Antibody Fv design against a bacterial 4Fe-4S ferredoxin domain protein

The target was a bacterial protein with a 4Fe-4S ferredoxin iron-sulfur binding domain. The site lay mainly on its short helices and neighboring loops.

Target sequence: MPKKPKKGNTKVWVYPDWCKGCGLCVAFCPGKVLELNEQGKAEVVHPEECINCGFCELHCPDFAIVVTPKEGAEQETAPQAHEGQTSAAPDC

Starting Fv, with heavy chain (HC) and light chain (LC): VH: QVQLQQSGAEVKKPGESLKISCEASGYISTYDVIGWVRQMPGKGLEWMGIILIESSFTRYSPPFQGQVTITADRSITTAYLEWSSLKASDTAMYYCARQDYLNFNLAFDPWGQGTLVTVSS VL: DIQMTQSPDSLAVSLGERATINCESSQTLFSYKRQKNYLAWYQQKPGQPPKLLISWASNRASGVPDRFSGSGSGTSFTLTISSLQAEDVAVYYCQQYRRAPYTFGQGTRLEIK

Modelled complex:
Amino acid sequence: MPKKPKKGNTKVWVYPDWCKGCGLCVAFCPGKVLELNEQGKAEVVHPEECINCGFCELHCPDFAIVVTPKEGAEQETAPQAHEGQTSAAPDC
Amino acid sequence: QVQLQQSGAEVKKPGESLKISCEASGYISTYDVIGWVRQMPGKGLEWMGIILIESSFTRYSPPFQGQVTITADRSITTAYLEWSSLKASDTAMYYCARQDYLNFNLAFDPWGQGTLVTVSS
Amino acid sequence: DIQMTQSPDSLAVSLGERATINCESSQTLFSYKRQKNYLAWYQQKPGQPPKLLISWASNRASGVPDRFSGSGSGTSFTLTISSLQAEDVAVYYCQQYRRAPYTFGQGTRLEIK
Repeated sequence: MPKKPKKGNTKVWVYPDWCKGCGLCVAFCPGKVLELNEQGKAEVVHPEECINCGFCELHCPDFAIVVTPKEGAEQETAPQAHEGQTSAAPDC
Repeated sequence: QVQLQQSGAEVKKPGESLKISCEASGYISTYDVIGWVRQMPGKGLEWMGIILIESSFTRYSPPFQGQVTITADRSITTAYLEWSSLKASDTAMYYCARQDYLNFNLAFDPWGQGTLVTVSS
Repeated sequence: DIQMTQSPDSLAVSLGERATINCESSQTLFSYKRQKNYLAWYQQKPGQPPKLLISWASNRASGVPDRFSGSGSGTSFTLTISSLQAEDVAVYYCQQYRRAPYTFGQGTRLEIK
């Protein structure tokens, strides 16, 4: 039997300066982790529902979403998340 | 485990509509995605698009955007591929296949048996 | 879009010999976050749907014989059949799932010499 991913073991990051508001991540996510805010940008509203499925990261055309393991949670590999100052795609 | 059963072969004329189906059975989650893949006679595999069964969220490969419609009925865990007006160039084998975002198994597995669509005058 | 190119287009190999199929992508398929290459290999025997052989570049799918192996990283990948069997006559496809639209290589036809 495959192991089921656990909820709440990740942080979800949106870089609003990169997000153009296409809504793909919002429309897909079965956990409804994301919504569009008043500026039409993706915003994290239910991070506790994230299972680290990878869809929003893989399909974001703007590279504006990163999902990282929480500190001390079991991890595969965390991306390099740089607070507020990345000019590169978040997937790195 | 999960199995995909497709509807039977179709013989149609140009201009007719068609809707073919892919029914998923076994353990199906809210993270199950069905993709459609075209194989023209004697040719390779072409990804047409995907649908998340739970919400009917779709994403199309650009050549197929506006050319076909992918839909789903979550109550019977079935995805559909639909043409409003068939062309002879739509003659092909059409496969559905599953991606499992719940378990991070993103390759296509399993595949349906295929639906042969023949469009001729 | 990520383009996938296989080589050769066709290959004839004697029973019991090694067969090697190459696949190149126009962009890297490696994710630093996941530490995985988003590449699959499929086998399609005549008259049958494709069957998953290898996921994540090197992980054999359940029920796939250990004579099938995948290797490579980044933009260059290889499927190896260590000792060709008669039932391995098929067309083999690589496929990337790093970025939509997901794309397949053009296929490599493998035959017995």

Numbering runs sequentially along each chain, and residues not marked HC or LC belong to the target. All structures and outcomes were computed, and none was checked by experiment. Each variant was made from, and compared with, the working design, the best one up to that point.

Combining HC F57L, HC L106M and LC Y38F gave a large predicted loss. HC Phe57 in CDR-H2 had rested against Leu24, Ala27, Phe28 and Phe55, while LC Tyr38 met Leu58 and HC Leu106 only grazed it. Leucine may have covered too little of that hydrophobic patch, but the variant could not be placed reliably and the cause stayed open.

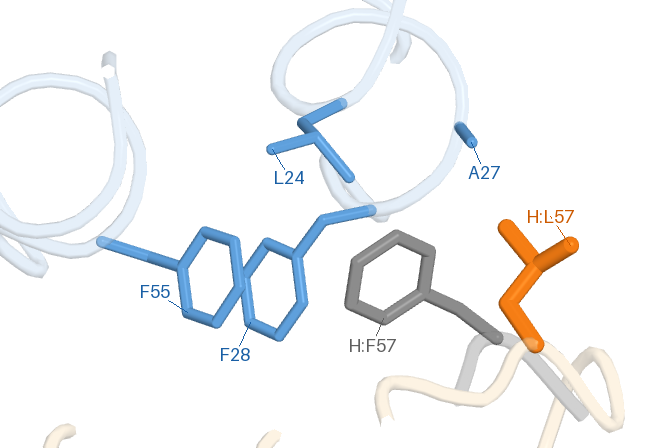
HC F57L, laid onto the earlier pose, near Leu24, Ala27, Phe28 and Phe55, with the old side chain gray, the new one orange and target residues blue. The close-ups each come from a single predicted structure, whose polar contacts are dashed; a bond that most other predictions lack is treated as absent in the text.

HC Y101F with HC L102A, both in CDR-H3, ranked about level and was not kept. HC Phe101 retained tyrosine's packing on Cys53 and Phe55 and added Leu58, but had no hydroxyl to hydrogen-bond with His59. HC Ala102 only brushed Pro5, where leucine had packed. Gains and losses may have cancelled.

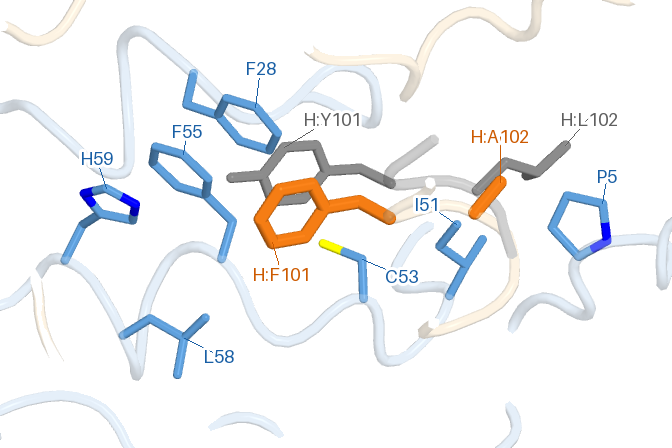
HC Y101F and HC L102A with Pro5, Cys53, Phe55, Leu58 and His59.

HC L102S, LC Y38F and LC A100L together were favored by the calculation and became the working design. HC Ser102 still met Pro5, and LC Phe38 still met Leu58. In CDR-L3, LC Leu100 packed against Phe55 and His59, where alanine had hardly reached His59. The added nonpolar contact may have outweighed several hydrogen bonds lost elsewhere, though no substitution was isolated.

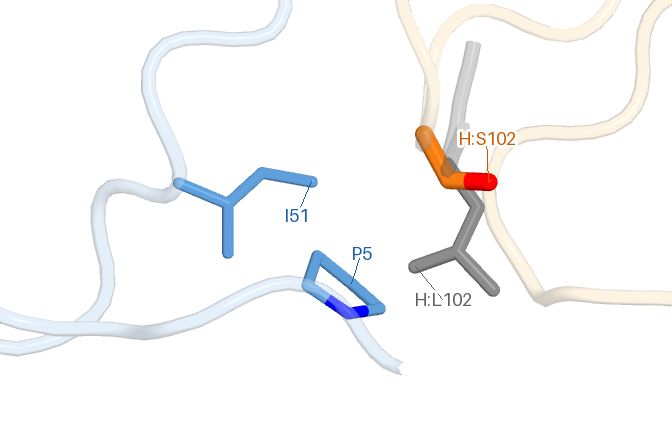
HC L102S beside Pro5 and Ile51.

Adding HC S102A and LC R98Y brought a predicted gain, and both were carried forward. LC Arg98, salt-bridged to Asp91 at the start, had by then only skimmed Leu58 and His59. Tyrosine packed on Leu58, plausibly a better partner for a ring than for a charge. HC Ala102 loosened the Pro5 contact, and LC Arg99 regained a hydrogen bond to the Leu58 backbone.

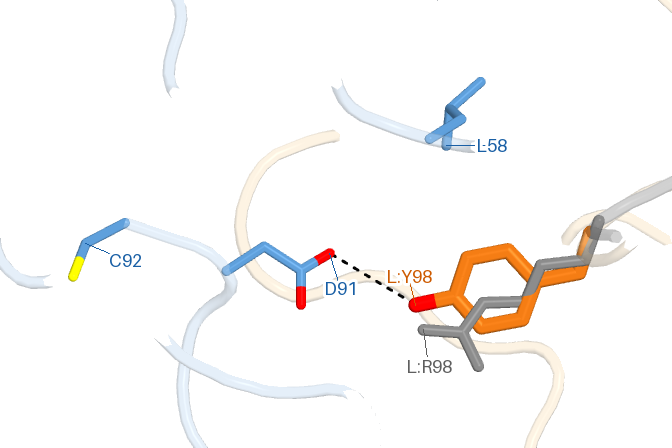
LC R98Y with Leu58, Asp91 and Cys92.

The CDR-H1 pair HC Y31R and HC V33P was predicted to bind far worse. HC Tyr31 had covered Pro30, Ile51 and Cys53, and HC Val33 had touched Phe28. No dependable pose emerged. A charge on this nonpolar surface or a proline-constrained backbone could each have been responsible.

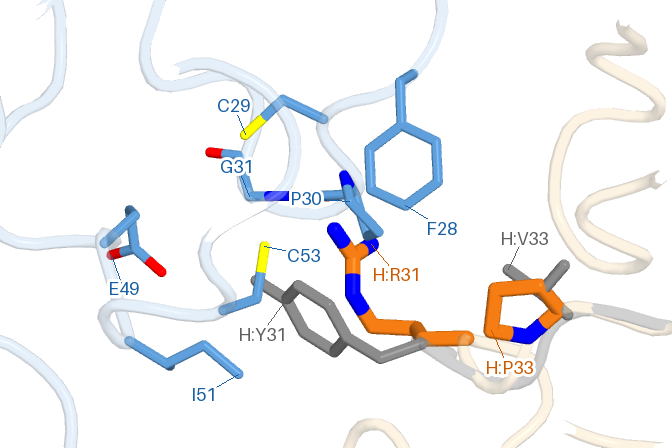
HC Y31R and HC V33P, laid onto the earlier pose, near Phe28, Pro30, Ile51 and Cys53.

HC I28T with HC Y101F left the ranking essentially unchanged and was set aside. HC position 28 in CDR-H1 made no lasting contact as either residue. HC Phe101 held Cys53 and Phe55 but gave up Phe28 and the His59 hydrogen bond, suggesting that the hydroxyl was dispensable here.

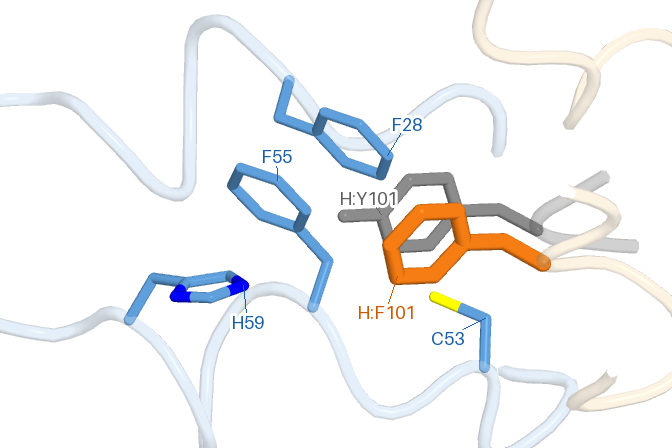
HC Y101F among Phe28, Cys53, Phe55 and His59.

HC I28T and HC Y101F joined by LC S31Q also made no appreciable predicted difference, and the working design stood. HC Phe101 behaved as before. In CDR-L1, glutamine just reached Leu58 and Asp91 where serine had no steady partner, apparently too lightly to matter.

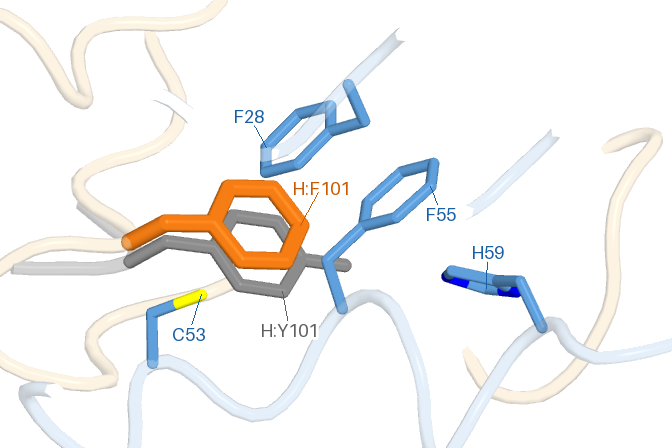
HC Y101F with Phe28, Cys53, Phe55 and His59.

HC Y31M, HC L52W and HC Y101V were strongly disfavored as a set. They removed the rings covering Pro30, Ile51, Cys53 and Phe55, and enlarged the CDR-H2 leucine that fitted against Phe28 and Pro30. The resulting pose was uncertain, but lost aromatic surface and crowding were both plausible causes.

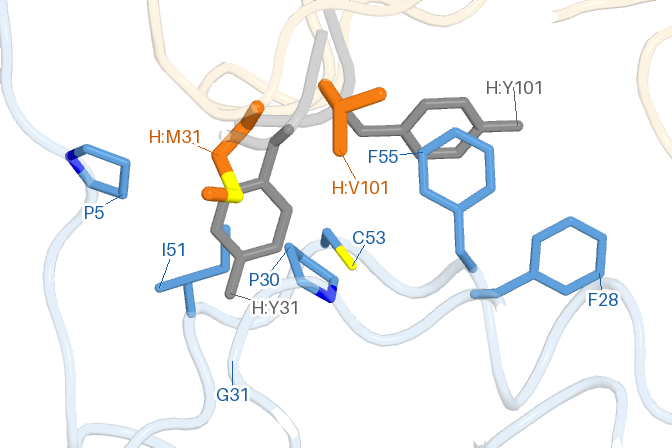
HC Y31M and HC Y101V near Phe28, Pro30, Ile51, Cys53 and Phe55.

HC I53P with HC Y101F ranked worse. HC position 53 in CDR-H2 had no steady contact before or after, yet the pose shifted. HC Phe101 lost Phe55 as well as the His59 hydrogen bond, and HC Tyr31 left Cys53. Since HC Y101F had been tolerated in other variants, proline may have reshaped the loop unhelpfully in this combination.

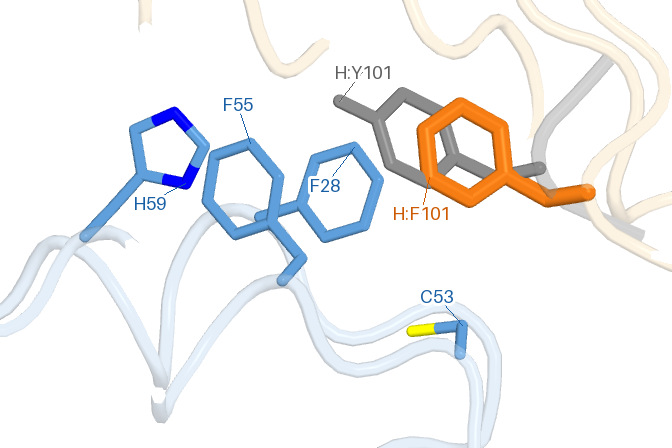
HC Y101F relative to Phe28, Cys53, Phe55 and His59.

A large predicted loss followed HC Y101H, HC L106H and LC L100I. The histidines brought polar rings to positions facing Phe28, Cys53, Phe55 and Leu58, and isoleucine altered the branching of the side chain against His59. Either change might have spoiled the packing, but no trustworthy pose was available to show it.

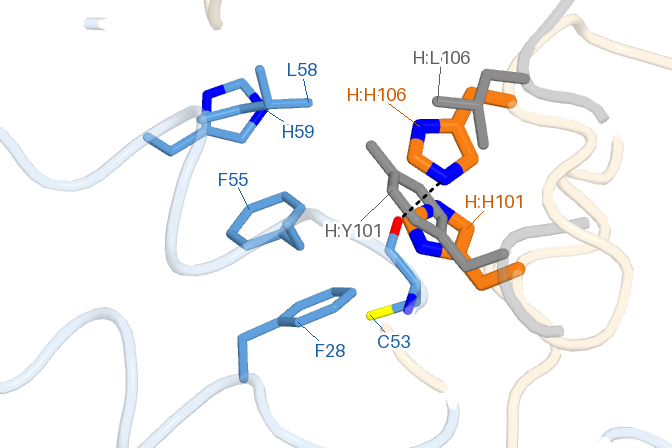
HC Y101H and HC L106H near Phe28, Cys53, Phe55, Leu58 and His59.

HC R59L, LC K33W and LC F38L were expected to hurt considerably. The new leucines kept the contacts with Leu24 and Leu58, respectively. In CDR-L1, LC Trp33 lay against Glu57 and Val66 but lost lysine's salt bridge to Glu57 and its hydrogen bond to the Val67 backbone. Losing that polar anchor was a likely contributor, although HC Phe57 also slipped off Phe55.

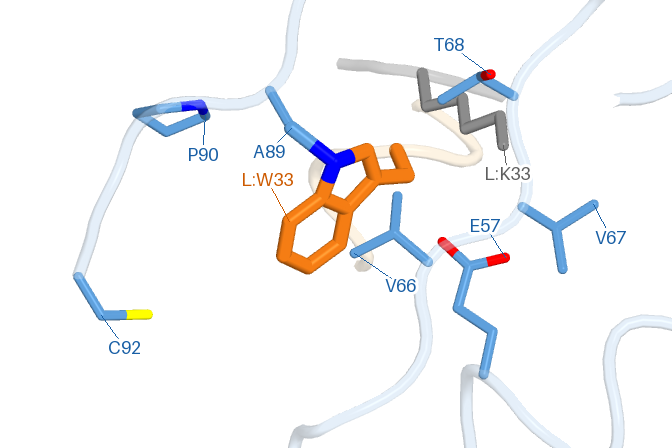
LC K33W beside Glu57, Val66, Val67 and Thr68.

With HC L52D and HC F57L, the design ranked far worse and had no reliable pose. Aspartate put a charge where leucine had met Phe28 and Pro30, probably a costly place to bury one. HC Leu57 again removed the ring from the patch around Leu24 and Phe55.

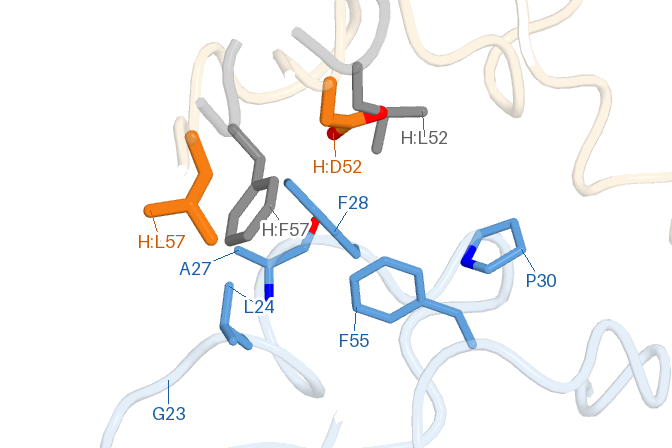
HC F57L and HC L52D near Leu24, Ala27, Phe28, Pro30 and Phe55.

The calculation strongly disfavored HC F57Y with LC L100A. HC Tyr57 kept the same partners as phenylalanine, while LC Ala100 largely withdrew from His59. LC Tyr102 also stopped packing on His59, and HC Tyr101 left Phe28. Thinner packing around His59 or a hydroxyl in the hydrophobic patch could have explained the drop.

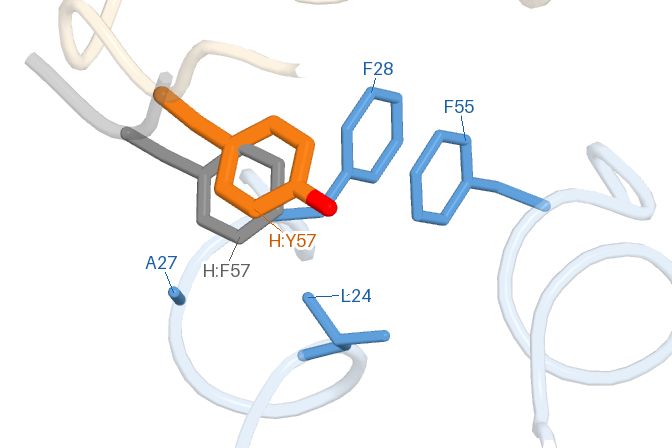
HC F57Y against Leu24, Ala27, Phe28 and Phe55.

HC I28T together with HC I53P was predicted to bind better and became the working design. Neither position touched the target steadily before or after, and LC Tyr98 lost its packing on Leu58, so contacts did not explain the gain. Both substitutions had previously appeared only alongside HC Y101F, which suggested an effect on loop shape that depended on context.

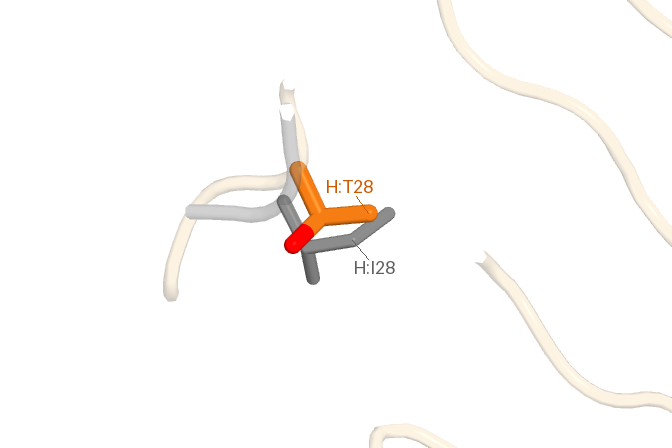
HC I28T, with no target residue close enough to draw.

HC F57I with LC R34H produced a large predicted loss, and its pose was unreliable. Isoleucine removed the ring facing Leu24, Ala27, Phe28 and Phe55, while the shorter histidine may not have reproduced arginine's hydrogen bond to Asn52.

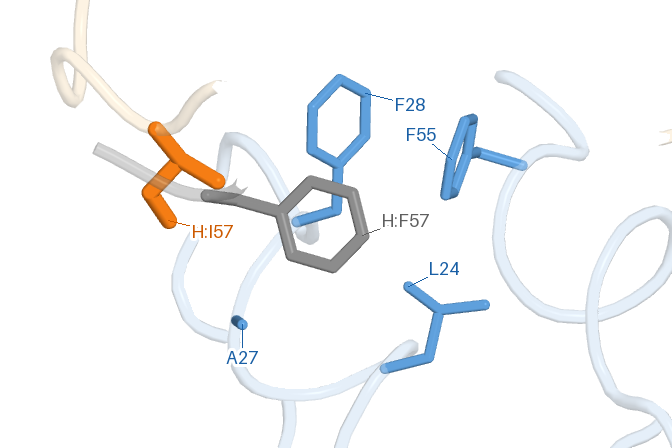
HC F57I near Leu24, Ala27, Phe28 and Phe55.

The best design overall carried HC I28T, I53P and L102A with LC Y38F, R98Y and A100L. It ranked far better than the start, and its interface was predicted with confidence.

Final sequence: VH: QVQLQQSGAEVKKPGESLKISCEASGYTSTYDVIGWVRQMPGKGLEWMGIILPESSFTRYSPPFQGQVTITADRSITTAYLEWSSLKASDTAMYYCARQDYANFNLAFDPWGQGTLVTVSS VL: DIQMTQSPDSLAVSLGERATINCESSQTLFSYKRQKNFLAWYQQKPGQPPKLLISWASNRASGVPDRFSGSGSGTSFTLTISSLQAEDVAVYYCQQYYRLPYTFGQGTRLEIK

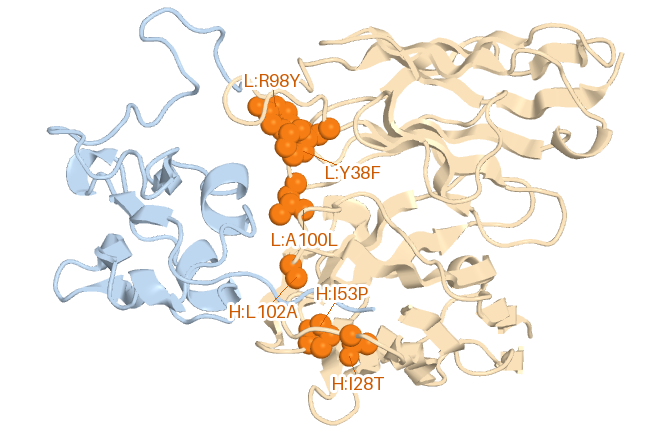
The final complex, with the target pale blue, the binder pale orange and side chains that differ from the start as orange spheres.

The predictions favored broad aromatic and nonpolar coverage of this target. HC Phe57 covered Leu24, Ala27, Phe28 and Phe55, supported by HC Val33 and HC Leu52 at Phe28. HC Tyr31 covered Pro30, Ile51 and Cys53, while HC position 101 accepted tyrosine or, in most combinations, phenylalanine. Around Leu58 and His59, the favored design used HC Phe104, LC Phe38, LC Leu100 and LC Tyr102. At the polar edge, LC Lys33 paired with Glu57 and LC Arg34 with Asn52. HC position 102 could be small.

The calculation disfavored variants that replaced HC Phe57 or HC Tyr31, put charges against the nonpolar surface, used valine or histidine at HC position 101, or removed either basic residue from the polar edge. Because substitutions always came in groups, these preferences remain inferences.